# Designing a nanobody against UPF0346 protein LBUCD034_1189

The target is UPF0346 protein LBUCD034_1189 from Lentilactobacillus: MHKTFYQYLMTKRNPGSTDPEAEFANNAFYDQSFPKQEDEFDALSKYLEENASYLPTMEIFDSVWKEYQESF

The starting nanobody, numbered sequentially along its chain: EVQLVESGGGVVQPGGSLRLSCAASGFTLKGGALYWYRQAAGIERELIASILLKGYIQYVDSVKGRFTISRDNSENTMYLQMNSLRAEDTGLYYCAKAVDDDDDDDDDDILDNYWGQGTLVTVSS

Predicted starting complex, target first:
């Protein structure tokens, strides 16, 4: 099976980095409500818009999502 | 020897307030990811509030506007202020701290917690 979006995002963890995608990954690692099995763009977008106080803009998610789709 | 000890639970009427404390020993709470969970009888333990890295805070919808999570670094203690309590808030409340388990496991998408023993909150007339 391919990686889930969450599994892909975790490959971007880089503690101490100021890179926006790394910061997203670093915070999502500790977000214990993150829907780790969710793999649909609309559902992930809704979750992040409603719950991810640590995500300053949805553009960061859009960028990681695009990279995830290209990683297949 | 990390230890988390909850206190402040008790019996309260609907609409009442309680403040729970979670005292840490063996480590500092500063800079860590911290959580409150609760467990009602017959239900799996439910995350209700978090303090994430850099102080980002999350709540589940059922407690938003009623509960407030906070941390006092000078006392090495986390708090949960619970207002407007309802019967469905009855349960055992646990504090938790995330463990970065790099030494034990190469699966970076799984996060363990240190857990307290829990403090009971009963909301009843």
């Amino acid at each position: 099976m391919h990686k889930t979006f969450y599994q892909y995002l975790m490959t971007k963890r880089n503690p101490g980095s100021t890179d926006p995608e790394a910061e997203f990954a670093n915070n999502a690692f500790y977000d214990q409500s993150f829907p780790k099995q969710e793999d649909e763009f609309d559902a992930l977008s809704k979750y992040l818009e409603e719950n991810a106080s640590y995500l300053p803009t949805m553009e960061i998610f859009d960028s990681v999502w695009k990279e995830y789709q290209e990683s297949f | 020897e990390v230890q988390l000890v909850e206190s402040g639970g008790g019996v309260v009427q609907p609409g009442g307030s309680l403040r729970l404390s979670c005292a840490a020993s063996g480590f500092t709470l500063k800079g860590g990811a911290l959580y409150w969970y609760r467990q009602a009888a017959g239900i799996e333990r439910e995350l209700i509030a978090s303090i994430l890295l850099k102080g980002y805070i999350q709540y589940v919808d059922s407690v938003k506007g009623r509960f407030t999570i906070s941390r006092d670094n000078s006392e090495n203690t986390m708090y949960l202020q619970m207002n407007s309590l309802r019967a469905e808030d009855t349960g055992l409340y646990y504090c938790a701290k995330a463990v970065d388990d790099d030494d034990d496991d190469d699966d970076d998408d799984i996060l363990d917690n240190y857990w307290g023993q829990g403090t009971l909150v009963t909301v009843s007339s």

All structures and binding effects described here are inferred by computation, and none has been measured.

## CDR1 and CDR2 beside target Y30

The first candidate carries Y35K in CDR1. Binder Y35 hydrogen-bonds to the backbone of target Y30 and rests against target Q32. Predicted binding is much weaker, and the model finds no reliable placement for the nanobody. A flexible, charged lysine probably cannot replace a ring that both packs and positions a hydroxyl. The starting design remains the incumbent, the best design so far.

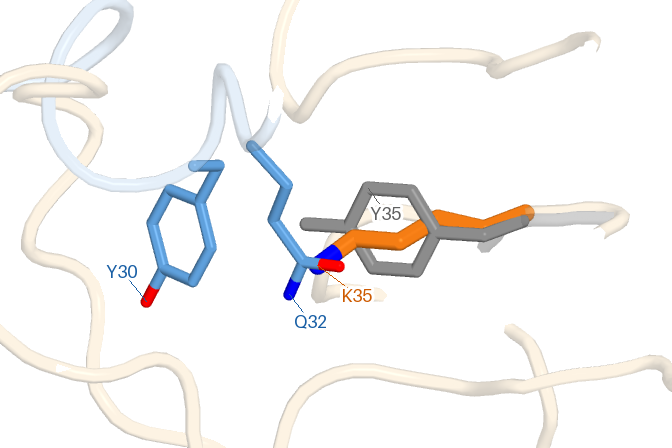
Y35K is laid onto the earlier pose, with the old side chain gray, the new one orange, and target Y30 and Q32 blue. Here and below, any dashes link polar atoms that lie close in one sampled model; the text counts only contacts that most of the models share.

L53R replaces a CDR2 leucine that lies against target Y30. Predicted binding is essentially unchanged. The arginine keeps that contact and adds a hydrogen bond to Y30, while binder D109 loses touch with target Y6. An extra hydrogen bond need not bring a net gain, and a tie leaves the incumbent in place.

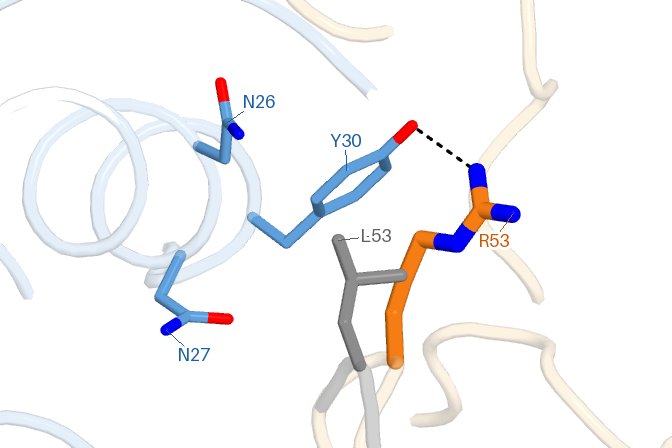
L53R is shown with target N26, N27 and Y30.

L53N puts a small amide in place of the same leucine beside target Y30. Again, predicted binding holds level. Asparagine still reaches Y30, although the binder loses its K54 salt bridge to target E23 and its D109 contact with target Y6. Position 53 appears to accept quite varied chemistry.

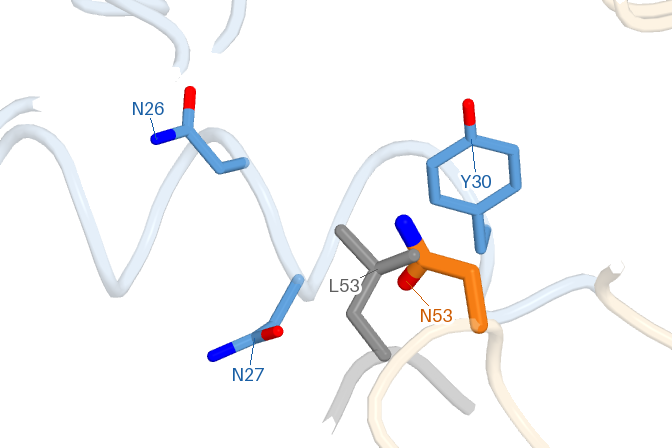
L53N is shown near target N26, N27 and Y30.

## CDR2 and CDR3 on the flanks

In Y56V/D108F/D109F/I110V, the original binder Y56 touches target N27, S53 and Y54, while D109 meets target Y6 and hydrogen-bonds to Q7. Binder D108 grazes target M10, R13 and F29, and binder I110 brushes F29. Predicted binding stays about the same. V56 retains S53 and Y54, and F109 lies against Q7 and M10, but F108 and V110 find no lasting partner. Gains and losses may cancel.

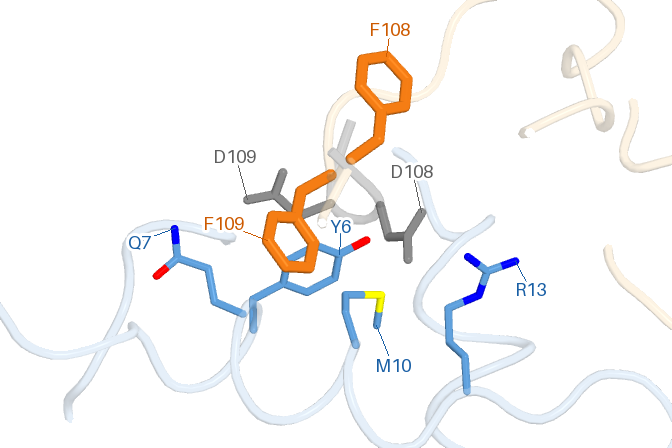
D109F and D108F appear with target Y6, Q7, M10 and R13.

Y56R/D100G/D109Q/I110Y again replaces the tyrosine beside target Y54, the aspartate bonded to target Q7 and the isoleucine near target F29. Binder D100 has no stable contact. This time predicted binding is far weaker, with no dependable pose. Valine was tolerated at 56, so arginine may be a poor fit there, but the substitutions cannot be separated.

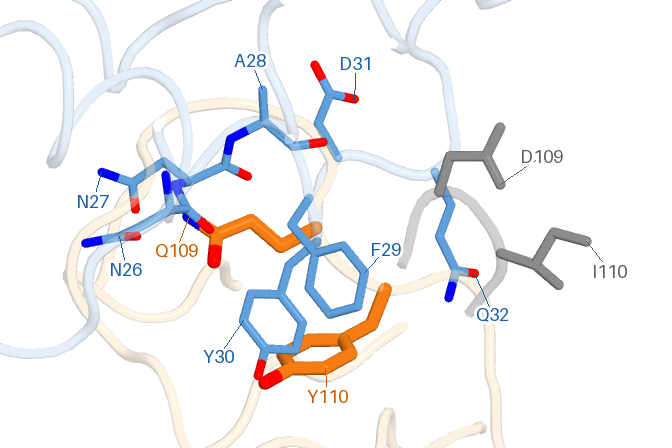
D109Q and I110Y are overlaid on the earlier pose, with target N26 through Q32.

K54R/Y56V/D108Y/D109W alters the lysine paired with target E23, together with the binder residues beside target Y54, M10 and Q7. There is no clear change in predicted binding. R54 preserves the salt bridge, and V56 keeps target S53 and Y54. Y108 reaches target M10 and T11, and W109 covers Y6, Q7 and M10. This target helix seems to have room for aromatic rings, though the set is not carried forward.

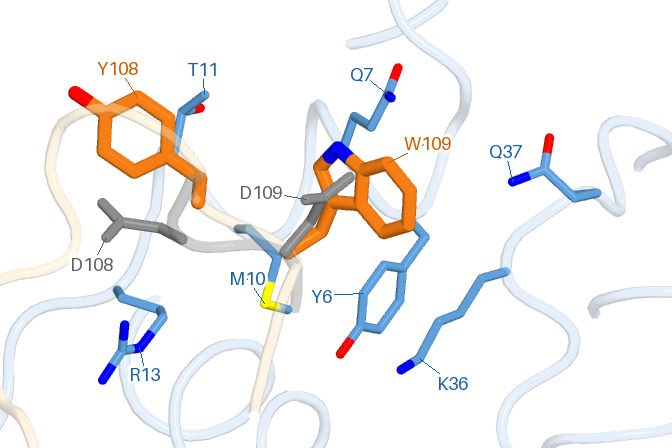
D109W and D108Y are drawn with target residues including Y6, Q7, M10 and T11.

## Around target F29, Y30 and Q32

Y35D returns to the binder tyrosine that engages the backbone of target Y30 and lies on Q32. Predicted binding is much weaker, and no convincing complex forms in the model. Since opposite charges fare alike, the likely problem is loss of the tyrosine or burial of any charge here.

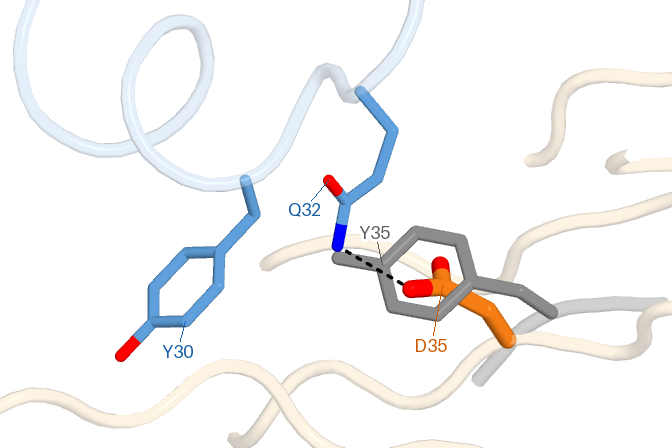
Y35D is shown beside target Y30 and Q32.

A98R enlarges a CDR3 alanine that touches target Y30. Predicted binding is little changed. The arginine reaches both F29 and Y30, but the nanobody shifts, binder L111 loses those same residues, and D109 leaves target Y6. The long side chain apparently trades one set of contacts for another.

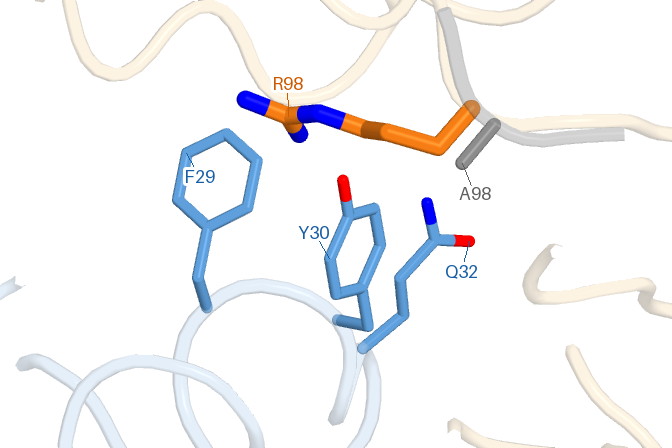
A98R appears with target F29, Y30 and Q32.

Y35D/Y56E/A98L/D108Y changes two binder residues that touch target Y30 (35 and 98), the tyrosine beside target Y54, and the aspartate grazing target M10. The result is far weaker predicted binding, without a trustworthy pose. Y35D alone had that effect, so little can be learned about its companions.

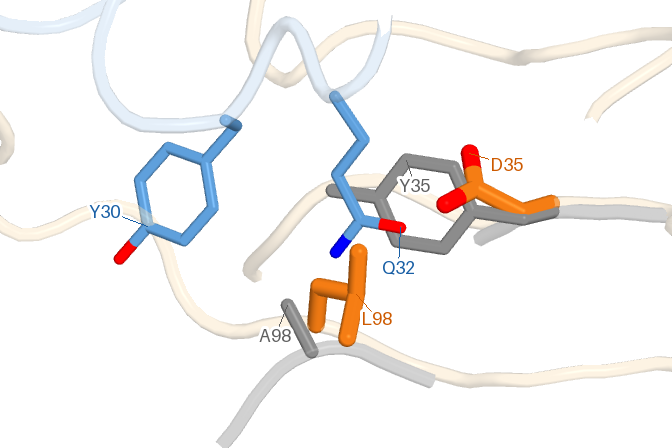
Y35D and A98L are laid onto the earlier pose beside target Y30 and Q32.

L52I/L53Y/Y56R/D108I involves binder L52, which nestles against target Y30, D31 and Y54. L53 shares Y30, Y56 shares Y54, and D108 makes only glancing contact. Predicted binding is much weaker, and the placement becomes uncertain. Y56R has now appeared in two such candidates, which casts suspicion on it, although reshaping both leucines could also disturb the fit around Y30.

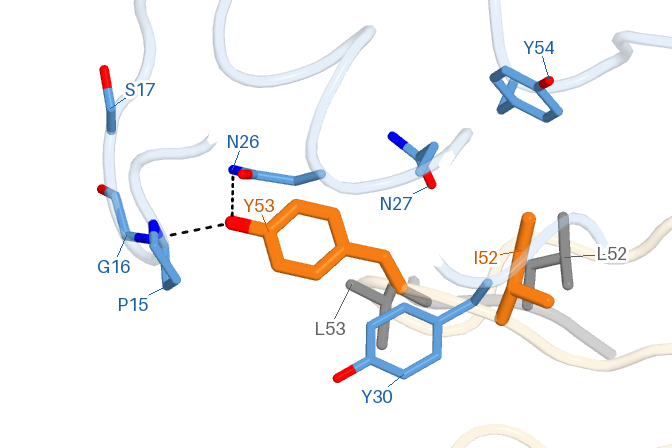
L52I and L53Y are shown with target residues including N26, N27, Y30 and Y54.

L111I moves the branch point of a CDR3 side chain lying on target F29 and Y30. Predicted binding matches the incumbent's fairly closely. Isoleucine keeps both rings and also touches target Q32, suggesting that either hydrophobic shape serves.

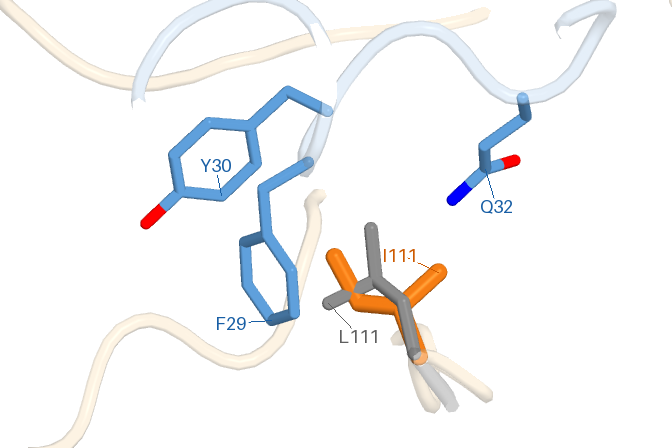
L111I is drawn with target F29, Y30 and Q32.

Y35R/Q58S/D109S/L111I combines that substitution with changes to three hydrogen-bonding residues. Binder Y35 bonds to the backbone of target Y30, Q58 to target D31 and the N51 backbone, and D109 to target Q7. Predicted binding comes out far weaker, with no settled pose. Given the single substitutions already tried, losing Y35 is the leading explanation.

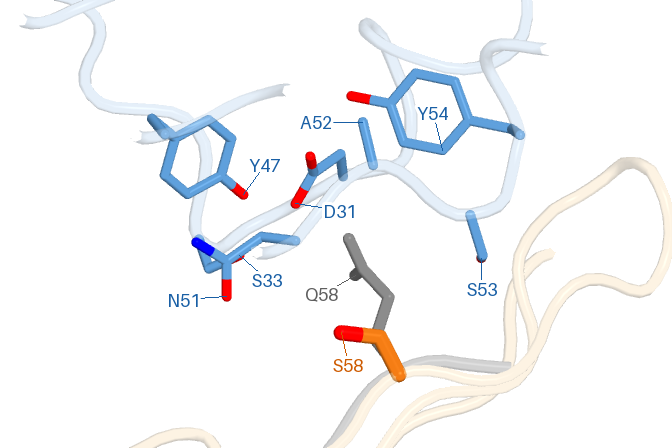
Q58S is overlaid on the earlier pose near target D31, N51 and Y54.

Y35V/L53F/D100Y/D108N replaces two binder contacts with target Y30, at 35 and 53, and two aspartates with little or no contact. Once more predicted binding is much weaker, and the nanobody cannot be placed reliably. Valine is uncharged, so if position 35 is responsible, the missing tyrosine explains all its variants better than charge does.

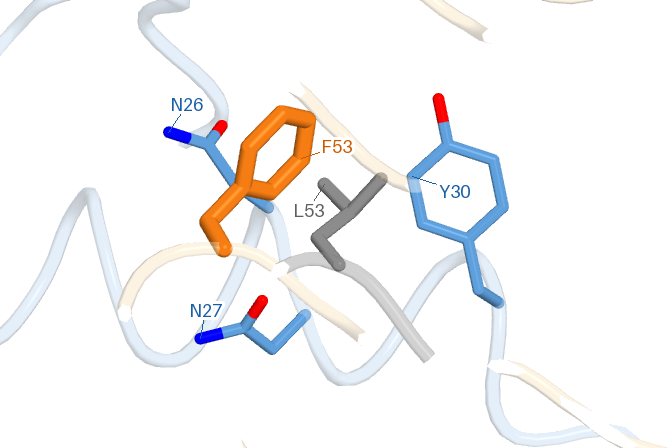
L53F appears beside target N26, N27 and Y30.

## From target Y54 across to the Y6–M10 helix

Q58L removes the CDR2 amide that hydrogen-bonds to target D31 and the backbone of N51. Predicted binding is stronger, and this candidate becomes the incumbent. The leucine settles against target Y54. Polar groups must give up water to bond with each other, so the original bonds may have been worth less than a nonpolar contact with this ring.

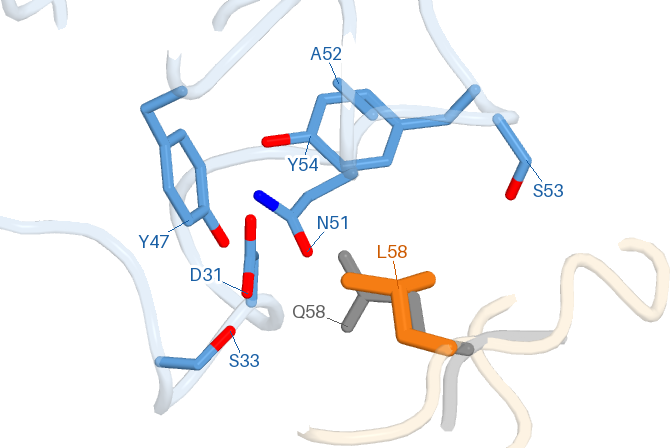
Q58L is shown with target residues including D31, N51 and Y54.

A33V/A98P/D109F/N113L is built on the Q58L design. Here binder A33 and A98 touch target Y30, N113 hydrogen-bonds to target Q32, and D109 has no persistent contact. Predicted binding is stronger again, and all four substitutions enter the incumbent.

V33 and P98 stay on Y30, while L113 only skims Q32. F109 fits among target Y6, Q7, M10 and F29, and its backbone hydrogen-bonds to target K36. Binder L53 gains contact with target N26 and N27, including a backbone hydrogen bond to N27. Meanwhile, binder Y35 loses a hydrogen bond it had made to Q32, and L47 leaves target S33. Burial of the phenylalanine is a plausible contributor, but D109F also appeared in a neutral combination and cannot take sole credit.

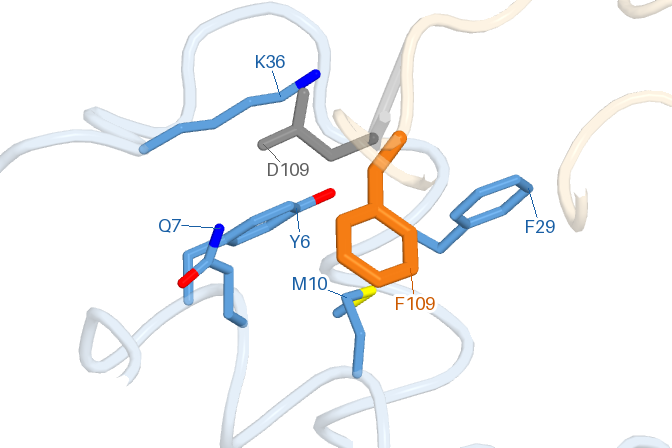
D109F is drawn with target Y6, Q7, M10, F29 and K36.

K54G/I57L/D104V/D112K changes the lysine salt-bridged to target E23, the isoleucine whose backbone bonds to target S53, and two CDR3 aspartates without stable partners. This gives stronger predicted binding, and the set is carried forward. L57 keeps the backbone bond, V104 meets target F29, and framework K64 gains a hydrogen bond to target N51. G54 and K112 make no lasting contact, so the salt bridge appears dispensable. Covering F29 or reducing the negative charge of CDR3 may help, though neither is tested alone.

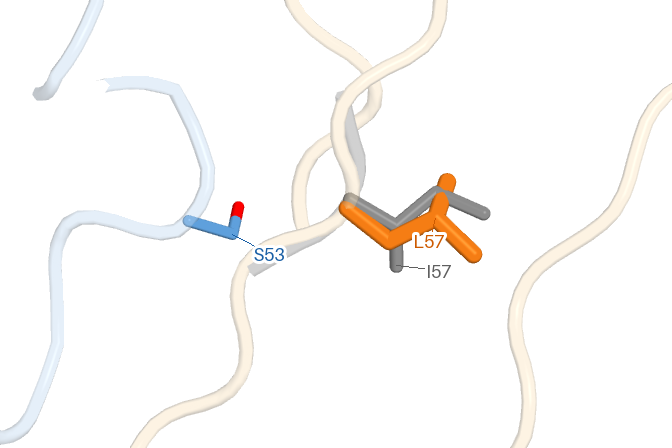
I57L is shown beside target S53.

Y56F/L57F/F109R/I110L replaces the binder tyrosine on target S53 and Y54, the leucine backbone-bonded to S53, the phenylalanine among target Y6, Q7, M10 and F29, and an unengaged isoleucine. Predicted binding is weaker, so the incumbent stays. F56 and F57 preserve their predecessors' contacts and L110 remains free, but R109 holds none of the phenylalanine's. That loss is the likeliest cause, as a charged group is poorly suited to this largely nonpolar patch.

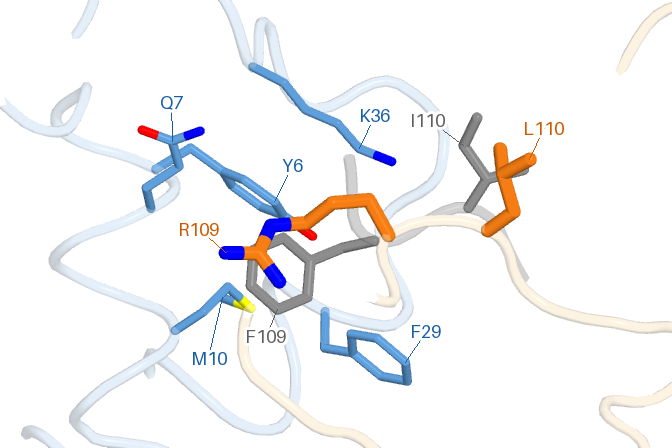
F109R and I110L appear with target Y6, Q7, M10, F29 and K36.

K30D/D102I/F109G/L111P changes the same phenylalanine, the leucine on target F29 and Y30, and two binder residues with no regular contact. Predicted binding is weaker than the incumbent's, and the set is dropped. P111 keeps both rings, I102 reaches F29, and binder Y35 regains its hydrogen bond to target Q32. However, G109 only brushes target Y6 and F29, and binder V104 loses F29. The added contacts probably cannot make up for the missing ring at 109.

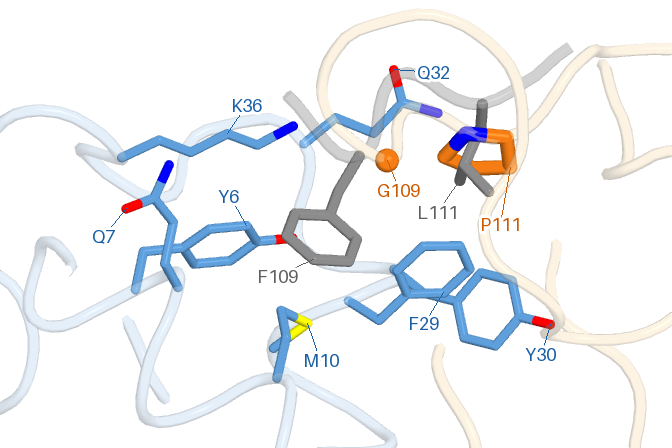
F109G and L111P are drawn with target residues including Y6, M10, F29 and Y30.

## The whole interface

The best design carries A33V/K54G/I57L/Q58L/A98P/D104V/D109F/D112K/N113L. Its predicted binding is much stronger than that of the starting nanobody, and its interface is modelled with confidence.

Its sequence is: EVQLVESGGGVVQPGGSLRLSCAASGFTLKGGVLYWYRQAAGIERELIASILLGGYLLYVDSVKGRFTISRDNSENTMYLQMNSLRAEDTGLYYCAKPVDDDDVDDDDFILKLYWGQGTLVTVSS

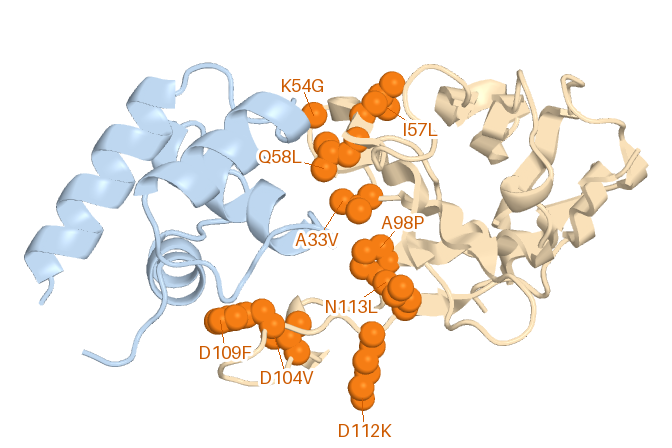
The final complex shows the target in pale blue and the binder in pale orange, with side chains that differ from the start as orange spheres.

The predictions favor a binder that surrounds target Y30 with nonpolar side chains, here V33, L52, L53, P98 and L111. Tyrosine at binder 35 supplies a hydrogen bond to the Y30 backbone and, with framework Y37 and L47, holds target Q32. On one flank, leucine at 58 against target Y54 is the only improvement traced to a single substitution, while position 57 bonds through its backbone with each side chain tried. On the other, the favored combinations place phenylalanine at 109 among target Y6, Q7, M10 and F29, with valine at 104 also covering F29.

The predictions argue against replacing Y35, against exchanging F109 for arginine or glycine and, less certainly, against a charged residue at 56. Positions 53 and 54 appear more forgiving, and for this target a well-placed nonpolar contact can be expected to matter more than preserving every hydrogen bond or salt bridge.